# Designing a minibinder against thioredoxin domain-containing protein 8

The target is thioredoxin domain-containing protein 8, isoform X5, from Catarrhini.

Target sequence: MVQIINDMNEFKTFLTAAGHKLAVVEFSSKWCGPCKRMVPVFHAMSVKYQNVFFANVDVNNSPELAETCHIKTIPTFQMFKKSQKDLVSEQHFCIASRAAVMP

Starting binder sequence: NKEEIKIAFEIMREIADALIDDIKEDNGDDPDAGLPITVKFEDGVILTLDIEKIKKYSKEEAKKKIKEFLDRAEKYALENQ

Nothing here is measured: all structures and effects on binding are computed predictions.

## 1. Glu10 to Asn, Thr38 to Lys

Do these binder mutations bring a gain, a loss or no change in binding?

Prediction: Essentially no change, so the starting design remains the running best.

In the binder's first helix, Glu10 forms a salt bridge with target Lys48 and a hydrogen bond with target Tyr49; the shorter, neutral Asn keeps neither. On the first strand, position 38 loses its backbone hydrogen bond to target Phe77. The binder shifts, and its Glu14 meets target Met45, which may compensate.

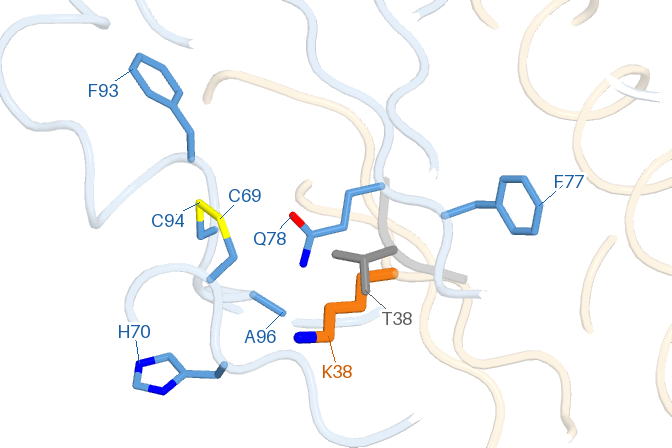
Thr38 to Lys, with the old side chain gray, the new one orange and target residues, including Phe77 and Gln78, blue. Each close-up shows one of several predicted models, with close polar atoms joined by dashes; the discussion ignores those that don't recur across predictions.

## 2. Asp26 to Asn, Asp30 to Asn

Is binding lost with these loop mutations?

Prediction: No, it improves, and this variant becomes the running best.

Binder Asn26 still rests against target Arg37 but gives up the salt bridge. Position 30 has no stable target contact before or after. Removing negative charge may relieve repulsion within this acidic loop, though the contacts do not explain the gain.

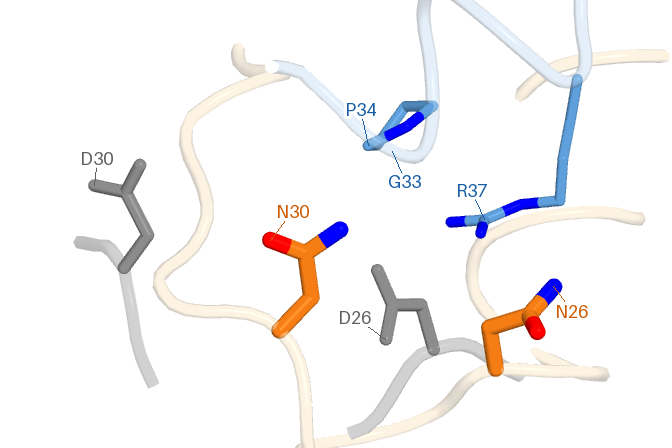
Asp26 to Asn and Asp30 to Asn, with target Gly33, Pro34 and Arg37.

## 3. Pro36 to Leu, Thr38 to Ile

How would you summarise the effect of these first-strand mutations?

Prediction: Binding is about the same, and neither is kept.

As the binder shifts, position 36 leaves target Thr73, and position 38 trades glancing contact with target Thr76 and Phe77 for an equally faint touch on Ile95. Neither new hydrophobic side chain appears to find a snug site.

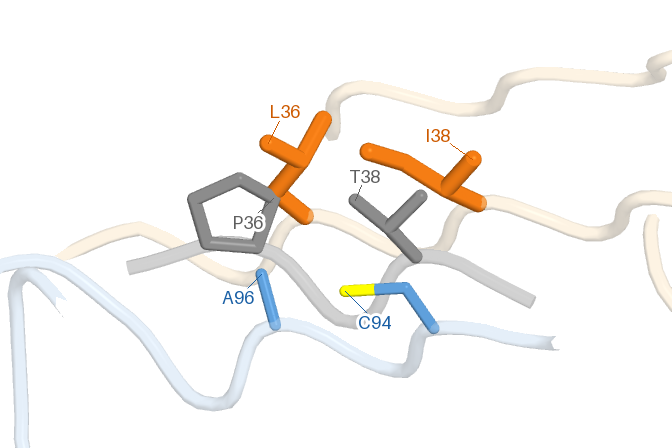
Pro36 to Leu and Thr38 to Ile, with target Cys94 and Ala96 and the old binder overlaid on the new pose.

## 4. Val39 to Leu, Leu47 to Tyr

After these strand mutations, how well does the binder bind?

Prediction: Probably about as well as before, so the running best stands.

The longer Leu39 sits against target Phe77, which Val only grazes, while position 47 stays out of steady contact. Binder Ile46 parts from target Arg98, perhaps offsetting the added packing.

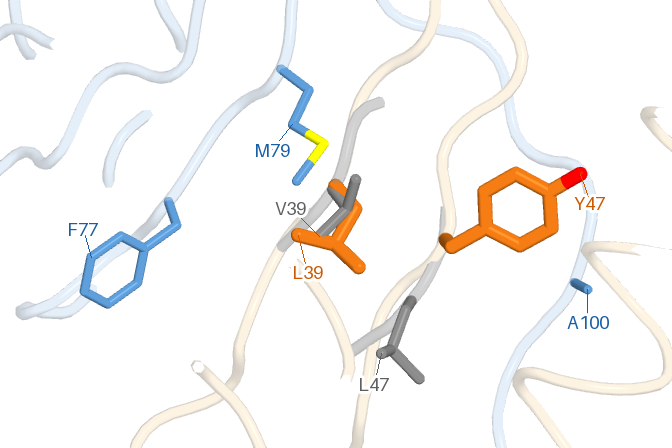
Val39 to Leu and Leu47 to Tyr, with target Phe77, Met79 and Ala100.

## 5. Ile11 to Tyr, Leu35 to Pro

Gain, loss or no change from this pair?

Prediction: A large loss of binding, and the variant is dropped.

Binder Ile11 nestles among target Val24, Met45, Tyr49, Val52 and Met79, whereas Leu35 has no stable partner. The variant cannot be placed reliably, so its contacts are unknown. Tyr may be too bulky and polar for that hydrophobic pocket, or Pro may distort the first strand.

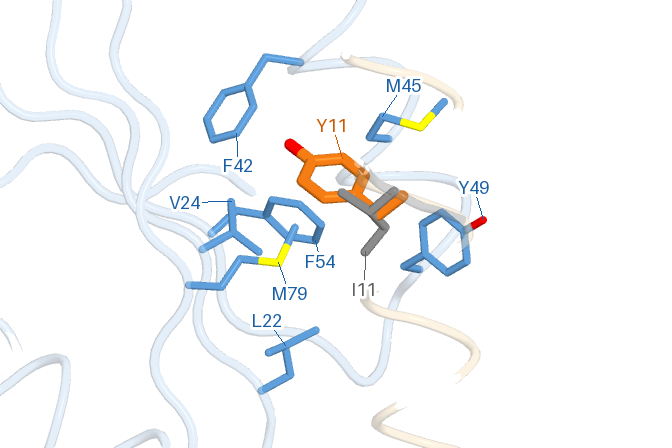
Ile11 to Tyr, with target residues including Val24, Met45, Tyr49 and Met79.

## 6. Met12 to Trp, Glu42 to Phe

Is binding lost with these aromatic replacements?

Prediction: No, it is roughly preserved, though neither is carried forward.

On the first helix, Trp12 retains contact with target Met79 and spreads to Phe77 and Gln78. Meanwhile, binder loop position 42 leaves target Ile95, and binder Phe41 leaves target Met79. The gains and losses may cancel.

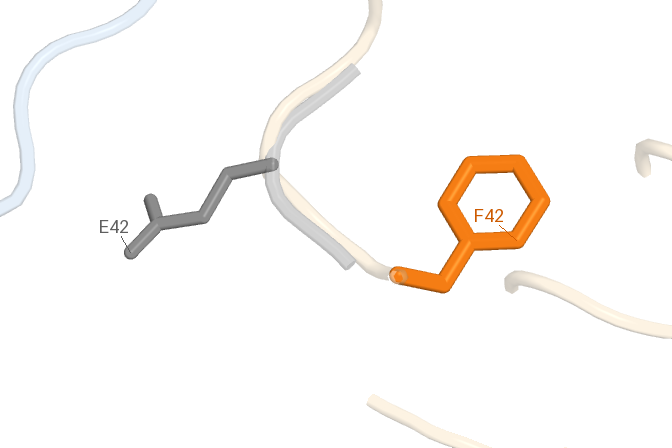
Glu42 to Phe, with the old binder overlaid on the new pose and no target residue near enough to draw.

## 7. Ala8 to Ser, Asn27 to Pro

What, in short, does this variant do to binding?

Prediction: It enhances binding and becomes the running best.

In the first helix, Ala8 lies against target Leu22, while Ser only brushes Leu22 and Met79. Binder position 27 has no steady contact either way, but nearby Asp29 gains a salt bridge to target Arg37. Pro may stiffen the loop in a useful shape, although neither mutation is tested alone.

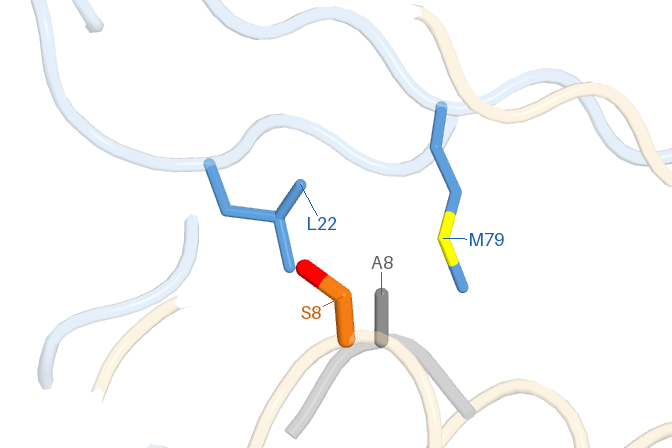
Ala8 to Ser, with target Leu22 and Met79.

## 8. Asp22 to Glu, Asn30 to Ser

How well does the binder bind after these mutations?

Prediction: Probably less well than before, so both are discarded.

Late in the first helix, Glu22 preserves Asp's contact with target Pro34 and its salt bridge to Arg37. Binder Ser30 loses Asn's faint touch on target Pro34. These small differences do not clearly explain the decline.

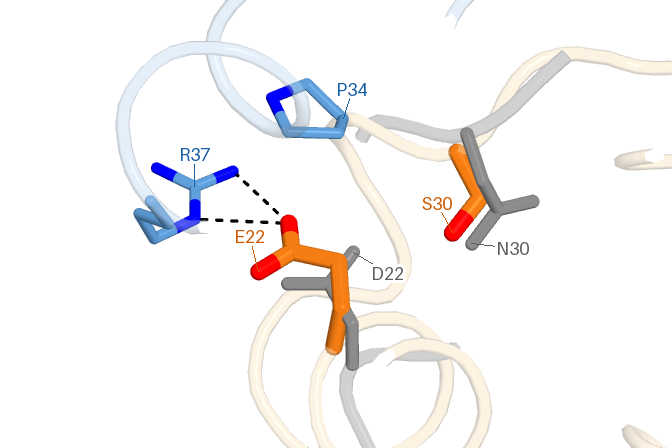
Asp22 to Glu and Asn30 to Ser, with target Pro34 and Arg37.

## 9. Leu35 to Ile, Lys40 to Ala

Do these first-strand mutations give a gain, a loss or no change?

Prediction: No appreciable change in binding, and the running best stays.

Binder Ile35 keeps contact with target Pro75 and adds Phe77. Where binder Lys40 only skims the surface, Ala forms a backbone hydrogen bond with target Met79 and leans on Ile95. Extra contacts evidently need not improve predicted binding.

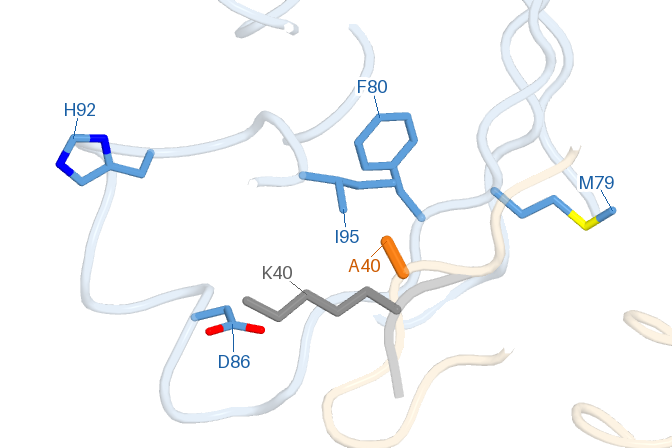
Lys40 to Ala, with target residues including Met79, His92 and Ile95.

## 10. Glu4 to Leu, Ile11 to Phe

Is binding lost with these first-helix mutations?

Prediction: Yes, it declines sharply, and neither is kept.

Binder Leu4 still touches target Lys81 but cannot form Glu's salt bridge. Binder Phe11 reaches target Phe42 and Phe54 while losing Tyr49 and Val52. Together with variant 5, this suggests that the pocket suits branched Ile better than an aromatic ring, though both variants carry a second mutation.

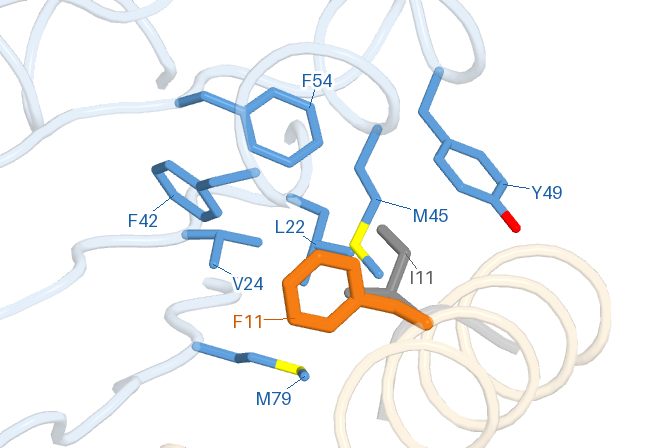
Ile11 to Phe, with target residues including Val24, Phe42, Tyr49 and Phe54.

## 11. Pro36 to Leu, Ala62 to Val

How would you sum up this variant's effect?

Prediction: Greatly enhanced binding, making it the running best.

The binder shifts, and position 36 switches its backbone hydrogen bond from target Phe77 to Ala96. Binder Met12, Ile15 and Leu19 gain contacts along that same target strand, at Phe93, Ile95 and Ser97 respectively. Some contacts go, including binder Ile11's with target Val24 and, in the second helix, position 62's light touch on target Met102.

The new strand pairing plausibly drives the gain, and Leu, unlike Pro, has a backbone NH to offer. Yet Leu36 brings no predicted gain alongside Ile38 in variant 3, so it cannot take sole credit.

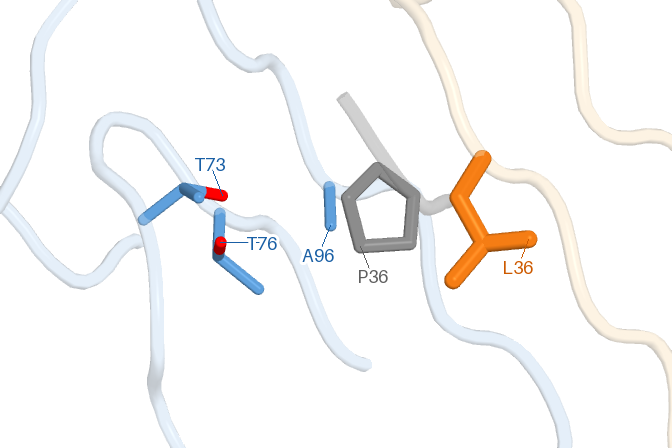
Pro36 to Leu, with target Thr73, Thr76 and Ala96.

## 12. Asp29 to Glu, Gln81 to His

With these mutations in place, how well does the binder bind?

Prediction: Probably about as well as before, and neither is adopted.

Binder Glu29 keeps the negative charge, the salt bridge to target Arg37 and the contact with Pro34. The binder's last residue, 81, has no stable contact in either form. Some contacts with target Ser97 and Arg98 disappear at little apparent cost.

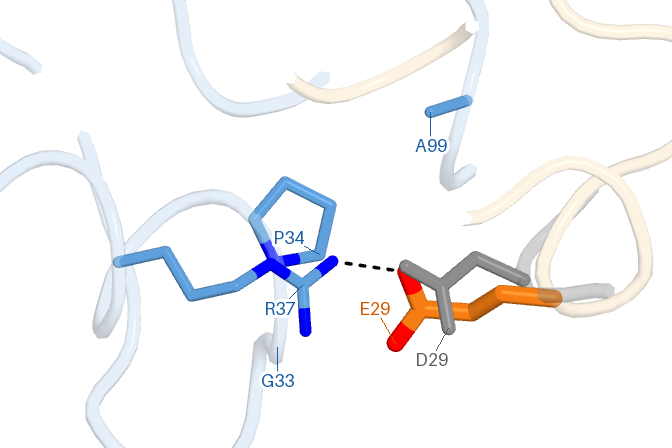
Asp29 to Glu, with target Gly33, Pro34, Arg37 and Ala99.

## 13. Ile7 to Thr, Thr38 to Ile

Gain, loss or no change from these mutations?

Prediction: A large loss of binding, so the running best stands.

In the first helix, the smaller, polar Thr7 loses Ile's contact with target Tyr49. The binder adopts a different pose, with the backbone at position 38 bonding to target Met79 and Lys81 instead of Cys94. Either the lost packing or the altered pairing could be responsible.

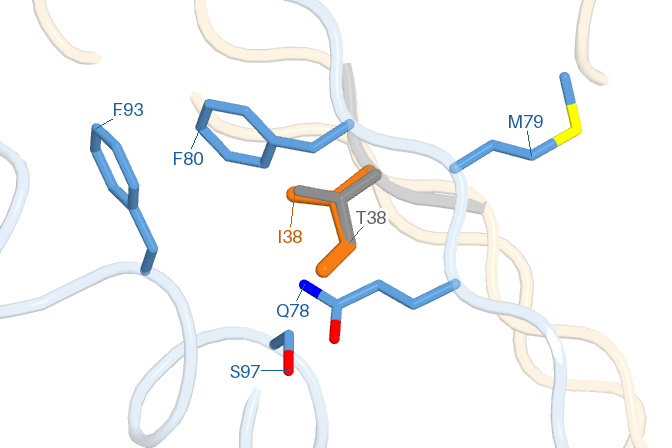
Thr38 to Ile, with target residues including Gln78, Met79 and Phe80 and the old binder overlaid on the new pose.

## 14. Val39 to Tyr, Gln81 to His

Is binding lost with this pair?

Prediction: Yes, it falls steeply, and the variant is set aside.

Binder Val39 sits against target Phe93, whereas Tyr meets target Leu22 and Met79. The binder shifts, its Leu36 pairs with target Phe77, and its first helix loses target Phe93, Ile95 and Ser97. Binder His81 makes no steady contact and is tolerated in variant 12, so the bulky Tyr is the likelier cause.

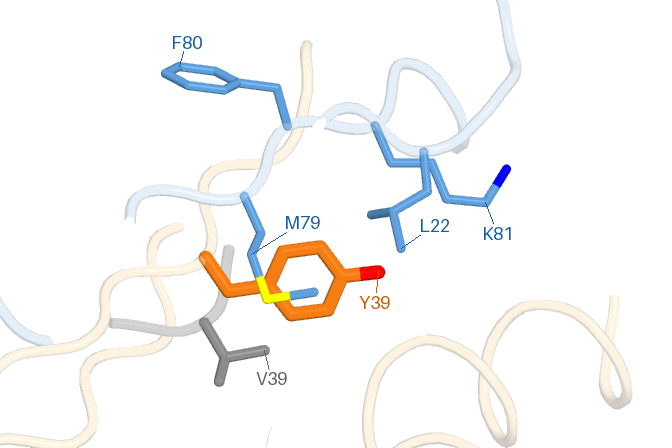
Val39 to Tyr, with target residues including Leu22 and Met79 and the old binder overlaid on the new pose.

## 15. Ala18 to Lys, Asp50 to Ser

What is the consequence for binding?

Prediction: Greatly reduced binding, and neither mutation is kept.

In the first helix, Ala18 fits against target Met38; the long, charged Lys meets target Met45 instead, in a different pose. On the second strand, Ser50 loses Asp's salt bridge to target Arg98. Crowding and lost charge pairing may both contribute.

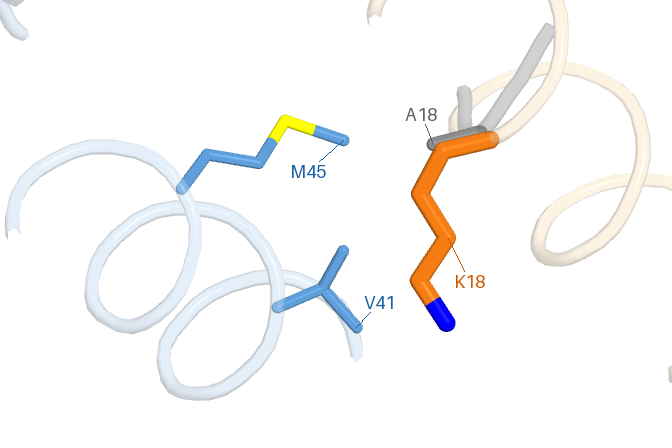
Ala18 to Lys, with target Val41 and Met45 and the old binder overlaid on the new pose.

## 16. Met12 to Ala, Thr38 to Ile

After these mutations, how well does the binder bind?

Prediction: Probably far less well than before, so both are dropped.

Binder Met12 spans target Met79 and Phe93, but Ala only grazes Met79. Position 38 loses its backbone bond to target Cys94 as the binder shifts. None of the Ile38 variants shows that bond, hinting that Thr favors this pairing, although the shortened side chain at 12 may matter as much.

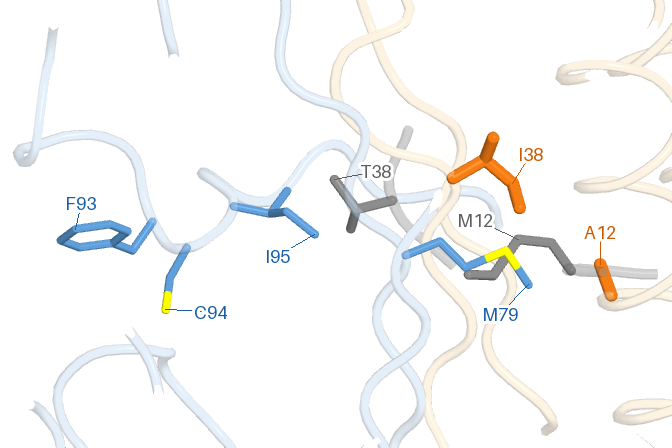
Met12 to Ala and Thr38 to Ile, with target Met79, Phe93, Cys94 and Ile95.

## 17. Glu4 to Val, Val39 to Tyr

Does this pair bring a gain, a loss or no change?

Prediction: A large loss of binding, leaving the running best in place.

Binder Val4 touches target Lys81 without Glu's salt bridge. Binder Tyr39 again leaves target Phe93 for Met79, and the first helix again loses target Phe93, Ile95 and Ser97. The resemblance to variant 14 points toward Tyr39.

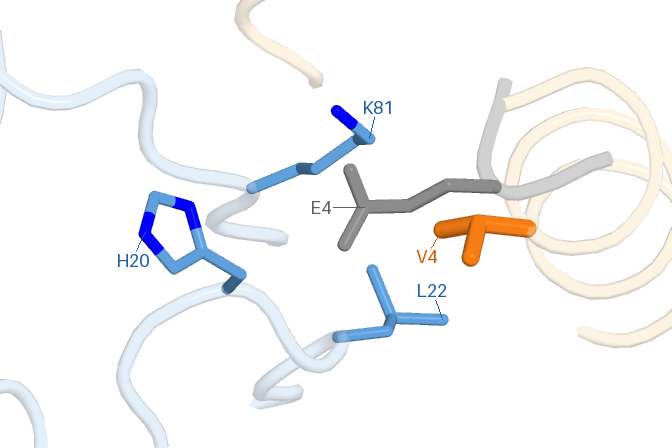
Glu4 to Val, with target His20, Leu22 and Lys81.

## 18. Glu4 to Ile, Glu10 to Ser

Is binding lost with these helix mutations?

Prediction: No, it is about the same, and the running best is retained.

The mutated residues lose their salt bridges to target Lys81 and Lys48. However, binder Ile4 still contacts target Leu22, Ser10 still hydrogen bonds to target Tyr49, and binder Glu14 now lies against target Lys48. The lost bridges seem dispensable, suggesting that position 4 is not the main problem in variants 10 and 17.

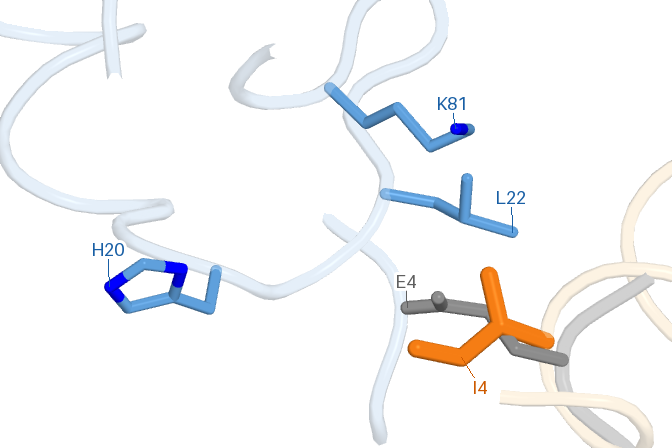
Glu4 to Ile, with target His20, Leu22 and Lys81.

## What this target wants from a binder

Variant 11 is the overall best, with a confidently modelled interface and far better predicted binding than the start. It carries Ala8 to Ser, Asp26 to Asn, Asn27 to Pro, Asp30 to Asn, Pro36 to Leu and Ala62 to Val.

Final binder sequence: NKEEIKISFEIMREIADALIDDIKENPGDNPDAGLLITVKFEDGVILTLDIEKIKKYSKEEVKKKIKEFLDRAEKYALENQ

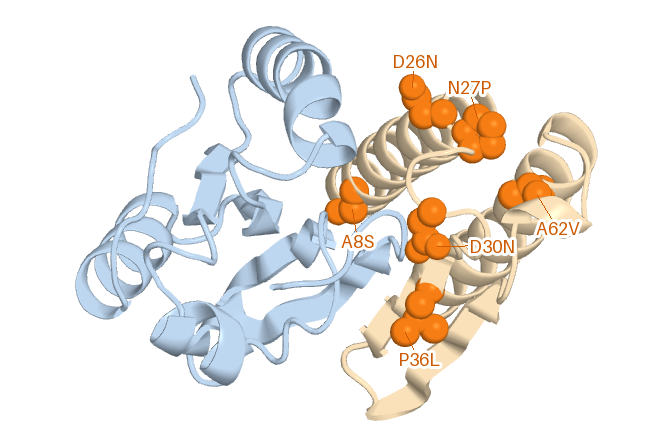
The final complex, with the target pale blue, the binder pale orange and side chains that differ from the start as orange spheres.

The predictions favor a hydrophobic face on the binder's first helix: Ile7 against target Tyr49, branched Ile11 among target Met45, Tyr49, Val52 and Met79, and small Ala18 against target Met38. The binder's sizeable nonpolar Met12, Ile15 and Leu19 extend this face to target Phe93, Ile95 and Ser97.

They also favor backbone pairing of binder Leu36, Thr38 and Lys40 with target Ala96, Cys94 and His92, with compact Val39 against target Phe93. Around this core, acidic binder residues 22 and 29 meet target Arg37, and binder Asp50 meets target Arg98. The preferred binder loop carries Asn26, Pro27 and Asn30, while charge at binder positions 4 and 10 appears optional.

Because the mutations come in pairs, individual warnings are inferences. The predictions argue most consistently against aromatic rings at binder position 11, Tyr at 39 and, once the strand pairs with target Cys94, Ile at 38. More tentatively, they discourage shrinking Ile7 or Met12, combining Lys18 with Ser50, and combining Glu22 with Ser30.